# Editing an antibody Fv against an HTH arsR-type domain-containing protein

The target is an HTH arsR-type domain-containing protein from Exiguobacterium.

Target sequence: MNTDVETVSAYLKLLSDGIRLDMLNRLQEREHCVCDFVNVYGISQPAISRHLKLLRQAHIILERRDRQWIHFRLNPDHSHYALLVTILETLERPSLTEGNMC

Starting Fv, numbered sequentially along each chain: VH: QVQLVQSGAEVKKPGASVKVSCKASGYTFTDLDIHWVRQAPGQGLEWVGWILTEEGLIFYAQKFRGRVTMTRDTSISTAYMELSRLRSDDTAVYYCARDADLDWISDFALDPWGRGTLVTVSS VL: QAVLTQPPSVSGAPGQRVTISCTGSSSNIGAYSYVHWYQQLPGTAPKLLIYENNKRPSGVPDRFSGSKSGTSASLAITGLQAEDEADYYCQSSDSSSFSAVFGGGTQLTVL

Predicted structure:
Amino acid sequence: MNTDVETVSAYLKLLSDGIRLDMLNRLQEREHCVCDFVNVYGISQPAISRHLKLLRQAHIILERRDRQWIHFRLNPDHSHYALLVTILETLERPSLTEGNMC
Amino acid sequence: QVQLVQSGAEVKKPGASVKVSCKASGYTFTDLDIHWVRQAPGQGLEWVGWILTEEGLIFYAQKFRGRVTMTRDTSISTAYMELSRLRSDDTAVYYCARDADLDWISDFALDPWGRGTLVTVSS
Amino acid sequence: QAVLTQPPSVSGAPGQRVTISCTGSSSNIGAYSYVHWYQQLPGTAPKLLIYENNKRPSGVPDRFSGSKSGTSASLAITGLQAEDEADYYCQSSDSSSFSAVFGGGTQLTVL
């Protein structure tokens, strides 16, 4: 068995969470802050931060600091970015009005 | 104060298995994940893998594939690493280490580390 | 084989400046991975010394500093002291394998 199988398997494990997958769907449309996601999902800020940490550790998302705010975006240079886009194309486009509160 | 307390040294024969424990205290165990890193005598650090303490998902270096299992028991804040089909070149100090709690971004930064568990594999 | 390349040893006199290099590739020390540094005193566990390229945890003196450029990173130690004699490891992440990767370590000798 080769390393490509294990790498893709690890990647898919990270995408398999419904909240993380929906976060990626939203990030495809625009950057979000932690507070945008807290408002959308109604779970604790530590829980949101943990999801974002996992995605960042895999380099699936990137951050940009703007004063005291951290904005997240998709990483188009990720080795599996094309696969991510293909997966996200199967999803409905998110409503962004509720997540635009930063 | 945050501590990671590891189980004691082990001596094993080739072909056996070893299970090392890492008990965490001083923080909420499921908030931060646990990594395993080994160091053979006179050698550098080698990442073995990590376990997501809340979900129980594991990720590990491909060289350990099929031989390593990582588990945790959240009720006693303890992570475990089990390495099977031991060989003499598995002789090393095995460290557990936690995701650093310094910023929301950890990116595999590790703090603190346990004191290590020496596993000696000899016939 | 260590994934990241460090010199096996460096030395310096007390009070001097030394640097330790860490060379990787675009899959690890690229624009997206942070570099961390660990100090390992003889007979002890590693201790986080520098995180996220250039930040110091509480309790680490400001004579330790880090930098990252391209696919390489550097640890600088100024005002070298006898207590700095240790092994130093760089560490980054690998985006293709969702893993941590370490340098081979650098033994610092204080003359």
């Amino acid at each position: 068995m080769n390393t490509d199988v294990e790498t893709v398997s690890a990647y898919l494990k990270l995408l398999s969470d419904g909240i993380r997958l929906d976060m990626l769907n939203r990030l495809q449309e625009r950057e979000h802050c932690v507070c945008d996601f807290v408002n959308v999902y109604g779970i604790s800020q530590p829980a949101i931060s943990r999801h974002l940490k996992l995605l960042r550790q895999a380099h699936i998302i990137l951050e940009r600091r703007d004063r005291q705010w951290i904005h997240f975006r998709l990483n188009p240079d990720h080795s599996h970015y094309a696969l991510l886009v293909t997966i996200l194309e199967t999803l409905e486009r998110p409503s962004l009005t509720e997540g635009n509160m930063c | 104060q945050v501590q990671l307390v590891q189980s004691g040294a082990e001596v094993k024969k080739p072909g056996a298995s070893v299970k090392v424990s890492c008990k965490a205290s001083g923080y909420t165990f499921t908030d931060l994940d646990i990594h395993w890193v080994r160091q053979a005598p006179g050698q550098g650090l080698e990442w073995v893998g990590w376990i997501l303490t809340e979900e129980g998902l594991i990720f590990y270096a491909q060289k350990f594939r099929g031989r390593v299992t990582m588990t945790r028991d959240t009720s006693i804040s303890t992570a475990y690493m089990e390495l099977s089909r031991l060989r003499s070149d598995d002789t090393a100090v095995y460290y557990c280490a936690r995701d650093a709690d310094l910023d929301w971004i950890s990116d595999f930064a590790l703090d603190p580390w346990g004191r290590g568990t020496l596993v000696t594999v000899s016939s | 084989q260590a994934v990241l390349t460090q010199p096996p040893s460096v030395s310096g006199a007390p009070g001097q400046r030394v640097t330790i290099s860490c060379t990787g590739s675009s899959s690890n020390i690229g624009a997206y991975s942070y570099v961390h540094w660990y100090q390992q005193l003889p007979g002890t566990a590693p201790k986080l010394l520098i995180y996220e390229n250039n930040k110091r945890p509480s309790g680490v003196p400001d004579r330790f500093s880090g930098s990252k450029s391209g696919t390489s990173a550097s640890l600088a130690i100024t005002g070298l002291q006898a207590e700095d004699e240790a092994d130093y490891y760089c560490q980054s992440s690998d985006s293709s394998s969702f893993s941590a990767v370490f340098g081979g370590g650098t033994q610092l000798t204080v003359l």

All structures and binding effects described here are computed predictions, not measurements.

## Variant 1: heavy W50F/light F98V

The binder bearing heavy W50F/light F98V is predicted to grip the target better than the starting sequence. Heavy Trp50 lies against target Leu54 and Gln57, whereas Phe50 finds no steady partner in this model. Light Val98 keeps the phenylalanine's contact with target Leu14 and trades Gln57 and Ala58 for Ala10. Less bulk may suit these helices, though neither edit can be credited alone. This becomes the parent sequence.

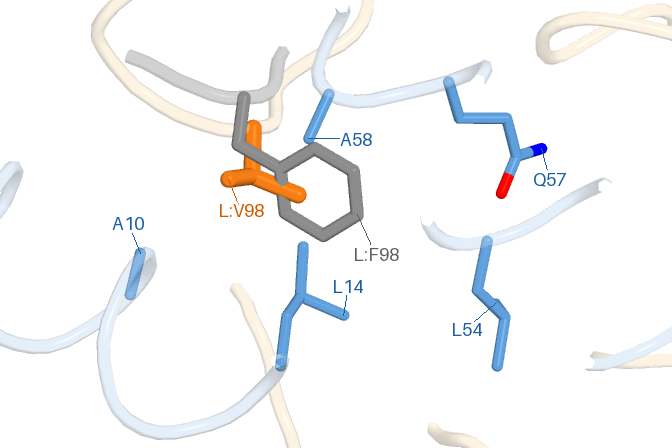
Light F98V, with the old side chain gray, the new one orange, and target Ala10, Leu14, Leu54, Gln57 and Ala58 blue. Throughout, dashed lines are the polar contacts of just the one model drawn; some don't hold up in repeat predictions, and the text doesn't count them.

## Variant 2: heavy E55K/light Y32F

Heavy E55K/light Y32F is flagged for a predicted affinity loss, so the parent sequence stays. Heavy Glu55 forms a salt bridge with target Arg20 despite sitting near Asp17; lysine loses the bridge and only grazes the aspartate. Light Phe32 retains target Arg56 and Leu62 but gives up Asn75 and the hydrogen bond to Asp77. Reversing a charge beside an arginine looks the likelier cost.

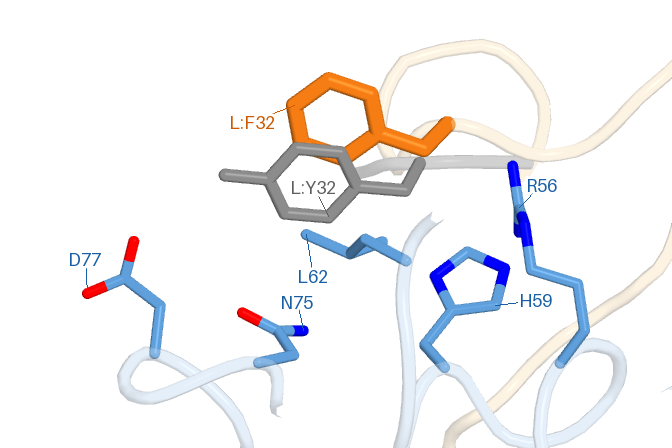
Light Y32F beside target Arg56, His59, Leu62, Asn75 and Asp77.

## Variant 3: heavy D33N/light Y32A

With heavy D33N/light Y32A, predicted binding stays about where it is, and neither edit is kept. Neutralizing heavy Asp33 removes its salt bridge to target Arg50, although heavy Glu54 now rests against that arginine and may compensate. Light Ala32 sheds the tyrosine's contacts with target Leu62, Asn75 and Asp77, keeping only the backbone hydrogen bond to Arg56, which needs no ring.

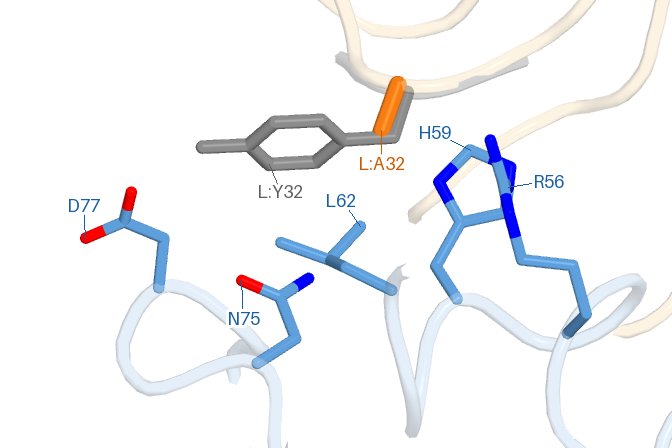
Light Y32A with target Arg56, His59, Leu62, Asn75 and Asp77.

## Variant 4: light N28H/S93N

The Fv carrying light N28H/S93N is expected to bind better than the parent sequence. Light Asn28 brushes target His59 and light Ser93 hydrogen-bonds to it, yet neither replacement holds a steady target contact. The gains lie elsewhere: light Tyr32 meets target His59, light Ser95 meets Ala58, and heavy Ser106 hydrogen-bonds to Glu63. The benefit therefore seems indirect, perhaps a resettling of the loops. Both edits join the parent sequence.

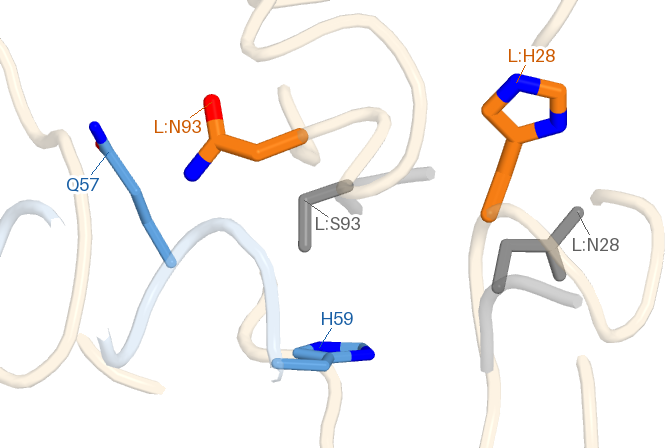
Light N28H/S93N with target Gln57 and His59.

## Variant 5: light I29V/Y34R

The prediction for light I29V/Y34R points to lower affinity, and the pair is dropped. Light position 29 has no stable target contact either way. Light Arg34 turns the tyrosine's hydrogen bond with target Glu63 into a salt bridge, but also brings positive charge near target Arg56, which may cancel the benefit. Light Tyr32 comes away from target His59 as well.

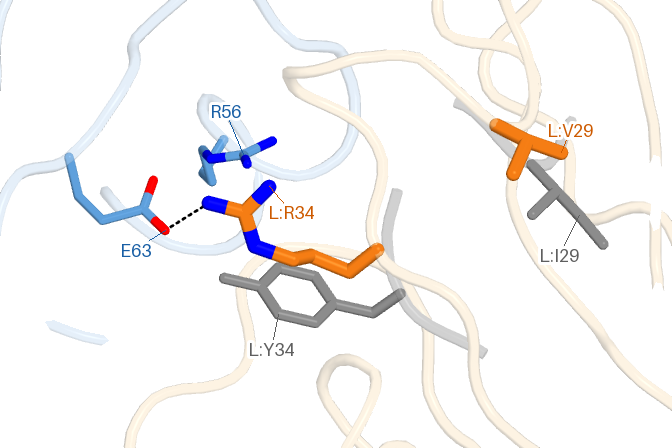
Light I29V/Y34R with target Arg56 and Glu63.

## Variant 6: heavy D107W/light Y32K

Under heavy D107W/light Y32K, computed binding goes down, leaving the parent sequence in place. Heavy Asp107 hardly reaches the target, while tryptophan covers Lys53, Arg56 and Phe72. However, heavy Trp104 loses target Leu52 and Lys53 as it picks up Val34, suggesting that the two indoles compete for room. Light Lys32 also loses target His59 and sits near the like charge of Arg73.

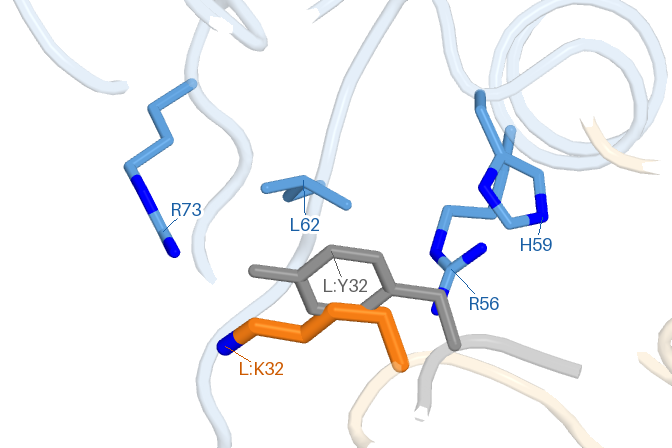
Light Y32K among target Arg56, His59, Leu62 and Arg73.

## Variant 7: heavy A100W/light S96T

The binder with heavy A100W/light S96T is modelled as holding less well than the parent sequence and is set aside. Heavy Trp100 makes a backbone hydrogen bond to target Lys53, which alanine only skims, and light Thr96 remains marginal at target Thr7. The cost may lie along CDR-H3, where heavy Trp104 loses target Leu52 and Lys53, and heavy Ser106 its bond to Glu63.

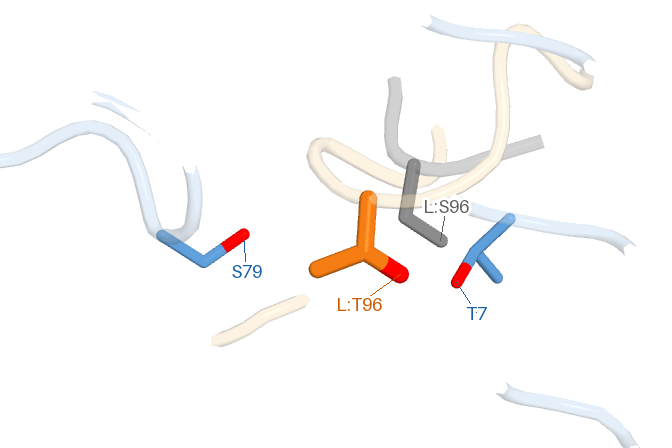
Light S96T with target Thr7 and Ser79.

## Variant 8: light Y32G/V98F

Light Y32G/V98F draws a flag for reduced predicted affinity and is not retained. Light Gly32 keeps the backbone bond to target Arg56 but has nothing to lay against His59 and Leu62. Light Phe98 fits against target Leu14, Gln57 and Ala58, which valine only approaches. That extra packing does not rescue the pair; glycine's flexibility, phenylalanine's bulk or both could be responsible.

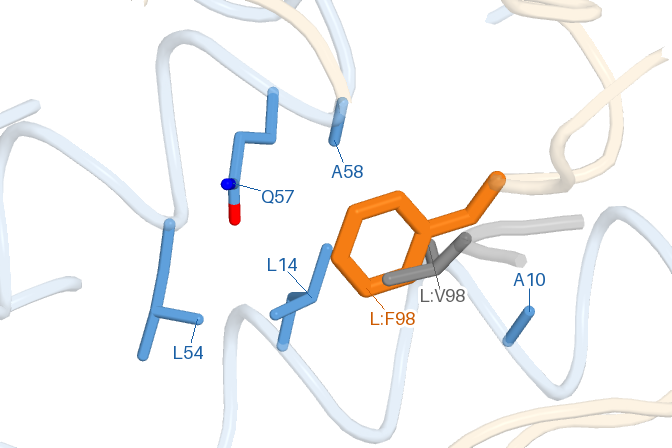
Light V98F with target Ala10, Leu14, Leu54, Gln57 and Ala58.

## Variant 9: heavy I58P/light S95I

Modelled binding falls with heavy I58P/light S95I, so the parent sequence stands. Heavy Pro58 preserves the backbone hydrogen bond to target Lys13. Light Ile95 still touches target His59 but, lacking serine's hydroxyl, cannot make the same hydrogen bond, and it loses Ala58. Light Tyr32 also leaves target His59, and heavy Ser106 releases Glu63. A poorer fit around the histidine is plausible, though proline's rigidity may contribute.

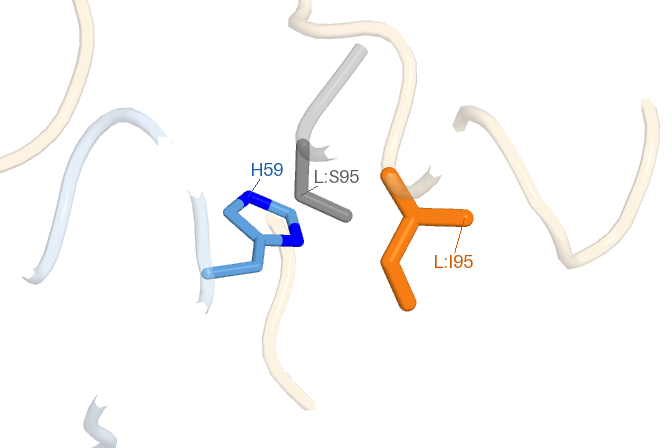
Light S95I beside target His59, with the old binder laid onto the new pose.

## Variant 10: heavy F59E/light V98Y

The Fv bearing heavy F59E/light V98Y is predicted to bind far worse than the parent sequence and is discarded. No reliable bound arrangement emerges, so there are no new contacts to read. In the parent sequence, heavy Phe59 lies across target Ala10, Lys13 and Leu14, with light Val98 at the edge of that patch. A carboxylate probably suits this largely nonpolar surface poorly, and tyrosine may crowd it.

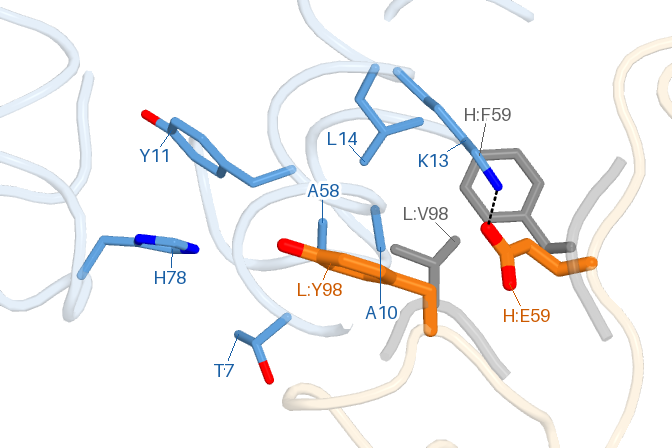
Heavy F59E/light V98Y with target residues including Thr7, Ala10, Lys13, Leu14 and Ala58.

## Variant 11: light Y32F/S96I

Light Y32F/S96I registers as roughly neutral for predicted affinity and is not adopted. Light Phe32 keeps target Leu62 and the backbone bond to Arg56, and now engages His59 through a backbone hydrogen bond. Light Ile96 settles against target Thr7, which serine scarcely reaches. The tyrosine hydroxyl appears dispensable, unless the two edits offset each other.

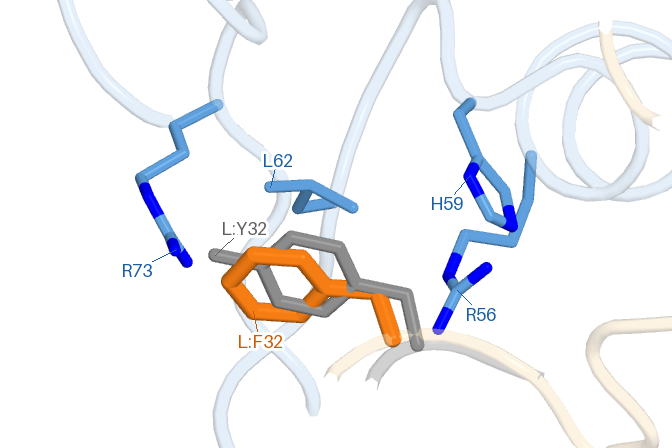
Light Y32F with target Arg56, His59, Leu62 and Arg73.

## Variant 12: heavy D31F/L57V

With heavy D31F/L57V, expected binding holds about level, and the parent sequence is unchanged. Heavy Phe31 turns the aspartate's glancing contact with target Pro46 into packing, while shortening heavy Leu57 loosens its contact with target Lys13. Some packing appears elsewhere, but hydrogen bonds from heavy Ser106 to target Glu63 and light Ser95 to target His59 disappear. Gains and losses seem to balance.

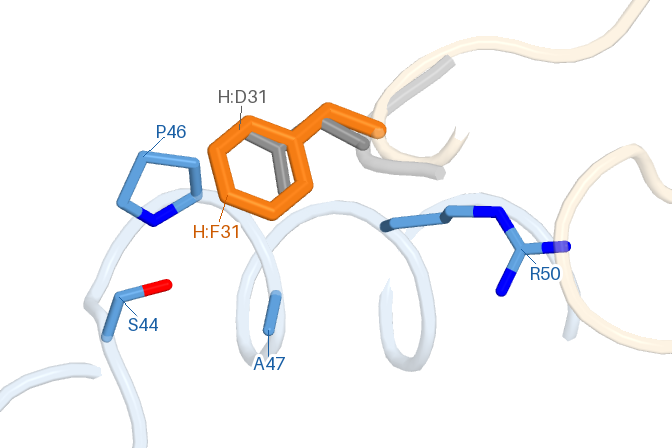
Heavy D31F with target Ser44, Pro46, Ala47 and Arg50.

## Variant 13: heavy D99E/light V98F

The binder carrying heavy D99E/light V98F is computed to attach more weakly than the parent sequence and goes no further. Heavy Glu99 preserves the salt bridge to target Lys53 but loses the aspartate's packing against it. Light Phe98 again reaches target Leu14, Gln57 and Ala58. Meanwhile heavy Glu55, Trp104 and Ser106 lose target Arg50, Leu52 and Glu63 respectively, so the larger side chains may disturb the wider fit.

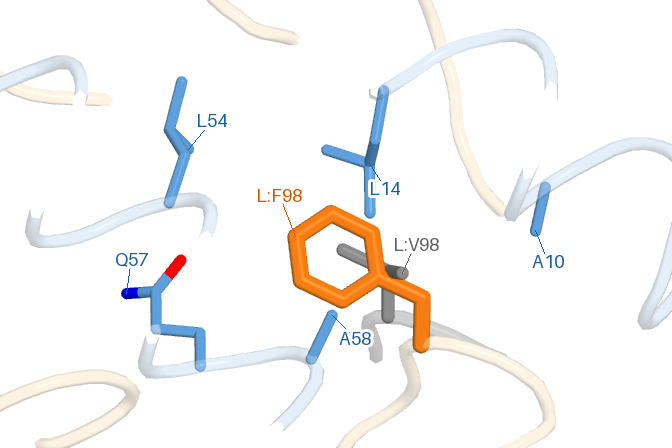
Light V98F among target Ala10, Leu14, Leu54, Gln57 and Ala58.

## Variant 14: heavy D99E/light Y32G

Heavy D99E/light Y32G is flagged for a large predicted affinity loss and is rejected. Heavy Glu99 again bridges to target Lys53 without packing against it. Light Gly32 keeps only the backbone bond to target Arg56, and light Ser95 loses its hydrogen bond to target His59. Loosening both sites at once may explain the size of the drop, but neither edit is tested alone.

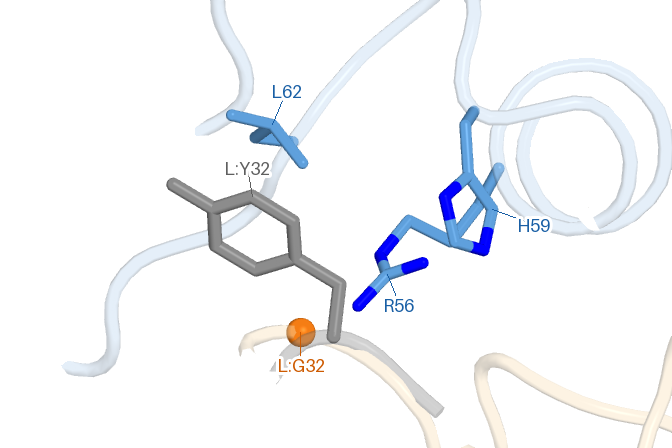
Light Y32G with target Arg56, His59 and Leu62.

## Variant 15: heavy D33N/light S95T

Predicted binding drops steeply with heavy D33N/light S95T, and the parent sequence remains. Heavy Asn33 exchanges the salt bridge to target Arg50 for a hydrogen bond to Gln57. Light Thr95 leaves target Ala58 and His59 for a backbone bond to Asn75. The whole pose shifts, breaking the links from heavy Glu55 to target Arg20 and heavy Ile58 to target Lys13. Heavy D33N is tolerated in variant 3, which casts suspicion on the threonine, although that variant has a different background and partner edit.

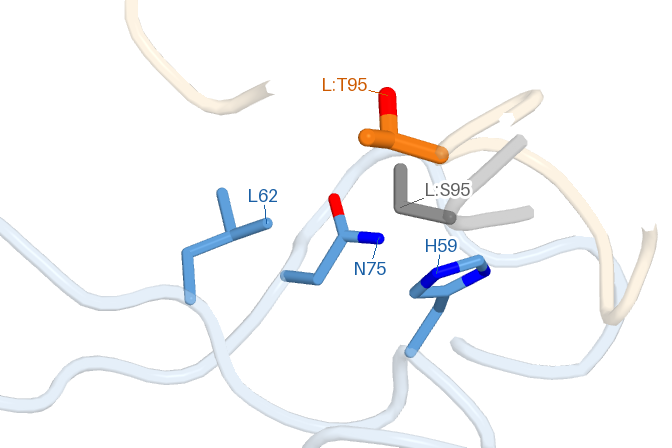
Light S95T with target His59, Leu62 and Asn75, the old binder overlaid on the new pose.

## Variant 16: heavy D107I/light Y32F

The Fv with heavy D107I/light Y32F is predicted to bind about as well as the parent sequence, which is kept. Heavy Ile107 leans on target Arg56 and Gln57, where aspartate makes little contact. Light Phe32 holds target Arg56 and Leu62 but not His59. The added packing may be offset as heavy Trp104 leaves target Lys53, and heavy Ser106 and light Ser95 lose their hydrogen bonds.

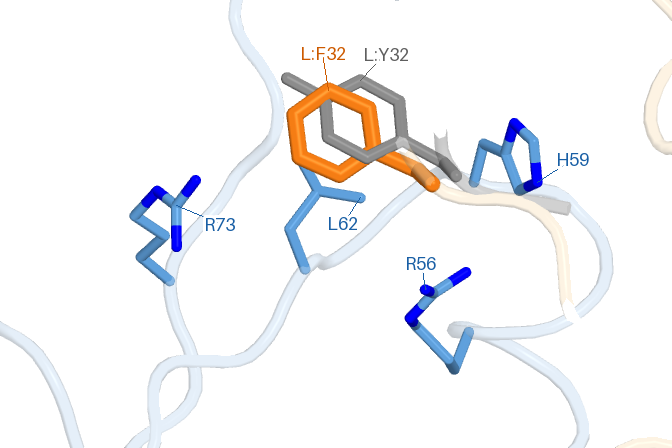
Light Y32F beside target Arg56, His59, Leu62 and Arg73.

## Variant 17: heavy E55G/D99N

For heavy E55G/D99N the prediction signals an affinity loss, and the edits are not carried forward. Heavy Glu55 bridges to target Arg20 and Arg50, and heavy Asp99 to target Lys53; neither replacement keeps a steady contact. A new backbone bond from heavy Thr30 to target Arg50 apparently cannot make up for removing two acids from this basic surface.

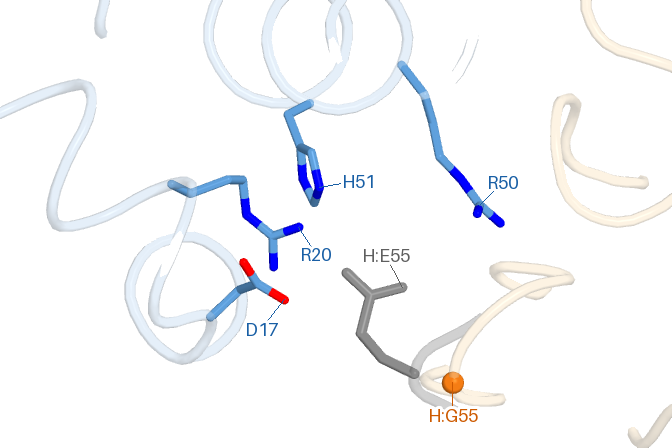
Heavy E55G with target Asp17, Arg20, Arg50 and His51.

## What the target wants from a binder

The best design is variant 4, which combines heavy W50F with light N28H/S93N/F98V. It is predicted to bind better than the start, with a confidently modelled interface.

Final sequence: VH: QVQLVQSGAEVKKPGASVKVSCKASGYTFTDLDIHWVRQAPGQGLEWVGFILTEEGLIFYAQKFRGRVTMTRDTSISTAYMELSRLRSDDTAVYYCARDADLDWISDFALDPWGRGTLVTVSS VL: QAVLTQPPSVSGAPGQRVTISCTGSSSHIGAYSYVHWYQQLPGTAPKLLIYENNKRPSGVPDRFSGSKSGTSASLAITGLQAEDEADYYCQSNDSSSVSAVFGGGTQLTVL

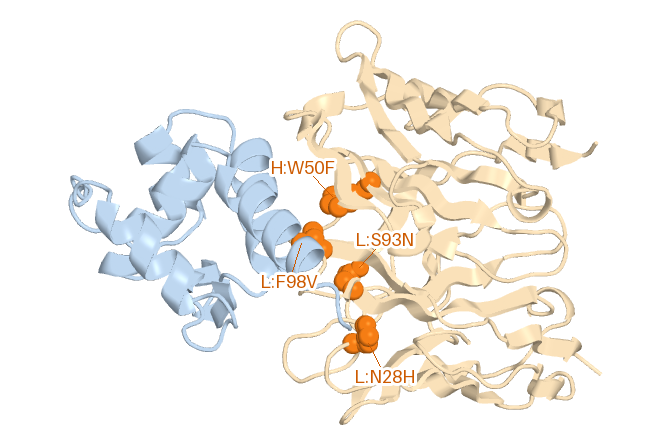
The whole final complex, with the target pale blue, the binder pale orange and side chains that differ from the start as orange spheres.

The predictions favor acids facing the target's basic helices: heavy Asp33 at Arg50, heavy Glu55 at Arg20 and Arg50, and heavy Asp99 at Lys53. Nonpolar side chains supply most of the packing. Heavy Phe59 covers target Ala10, Lys13 and Leu14; heavy Phe50, Leu52 and Phe108 gather at target Leu54; and heavy Trp104 lies among target Ser49, Leu52, Lys53, Ile70 and Phe72.

Neutral hydroxyls suit the polar sites, with light Ser95 at target His59, and light Tyr34 and heavy Ser106 at target Glu63. Light position 32 keeps its backbone bond to target Arg56 with every residue tried. Phenylalanine and alanine can be tolerated there, whereas glycine and lysine appear only in variants predicted to be weaker.

Because every edit comes paired, these preferences remain inferences. On that footing, the predictions favor valine over an aromatic at light 98, and avoiding charge at heavy 59, extra tryptophans near heavy Trp104, and positive side chains beside the target's arginines.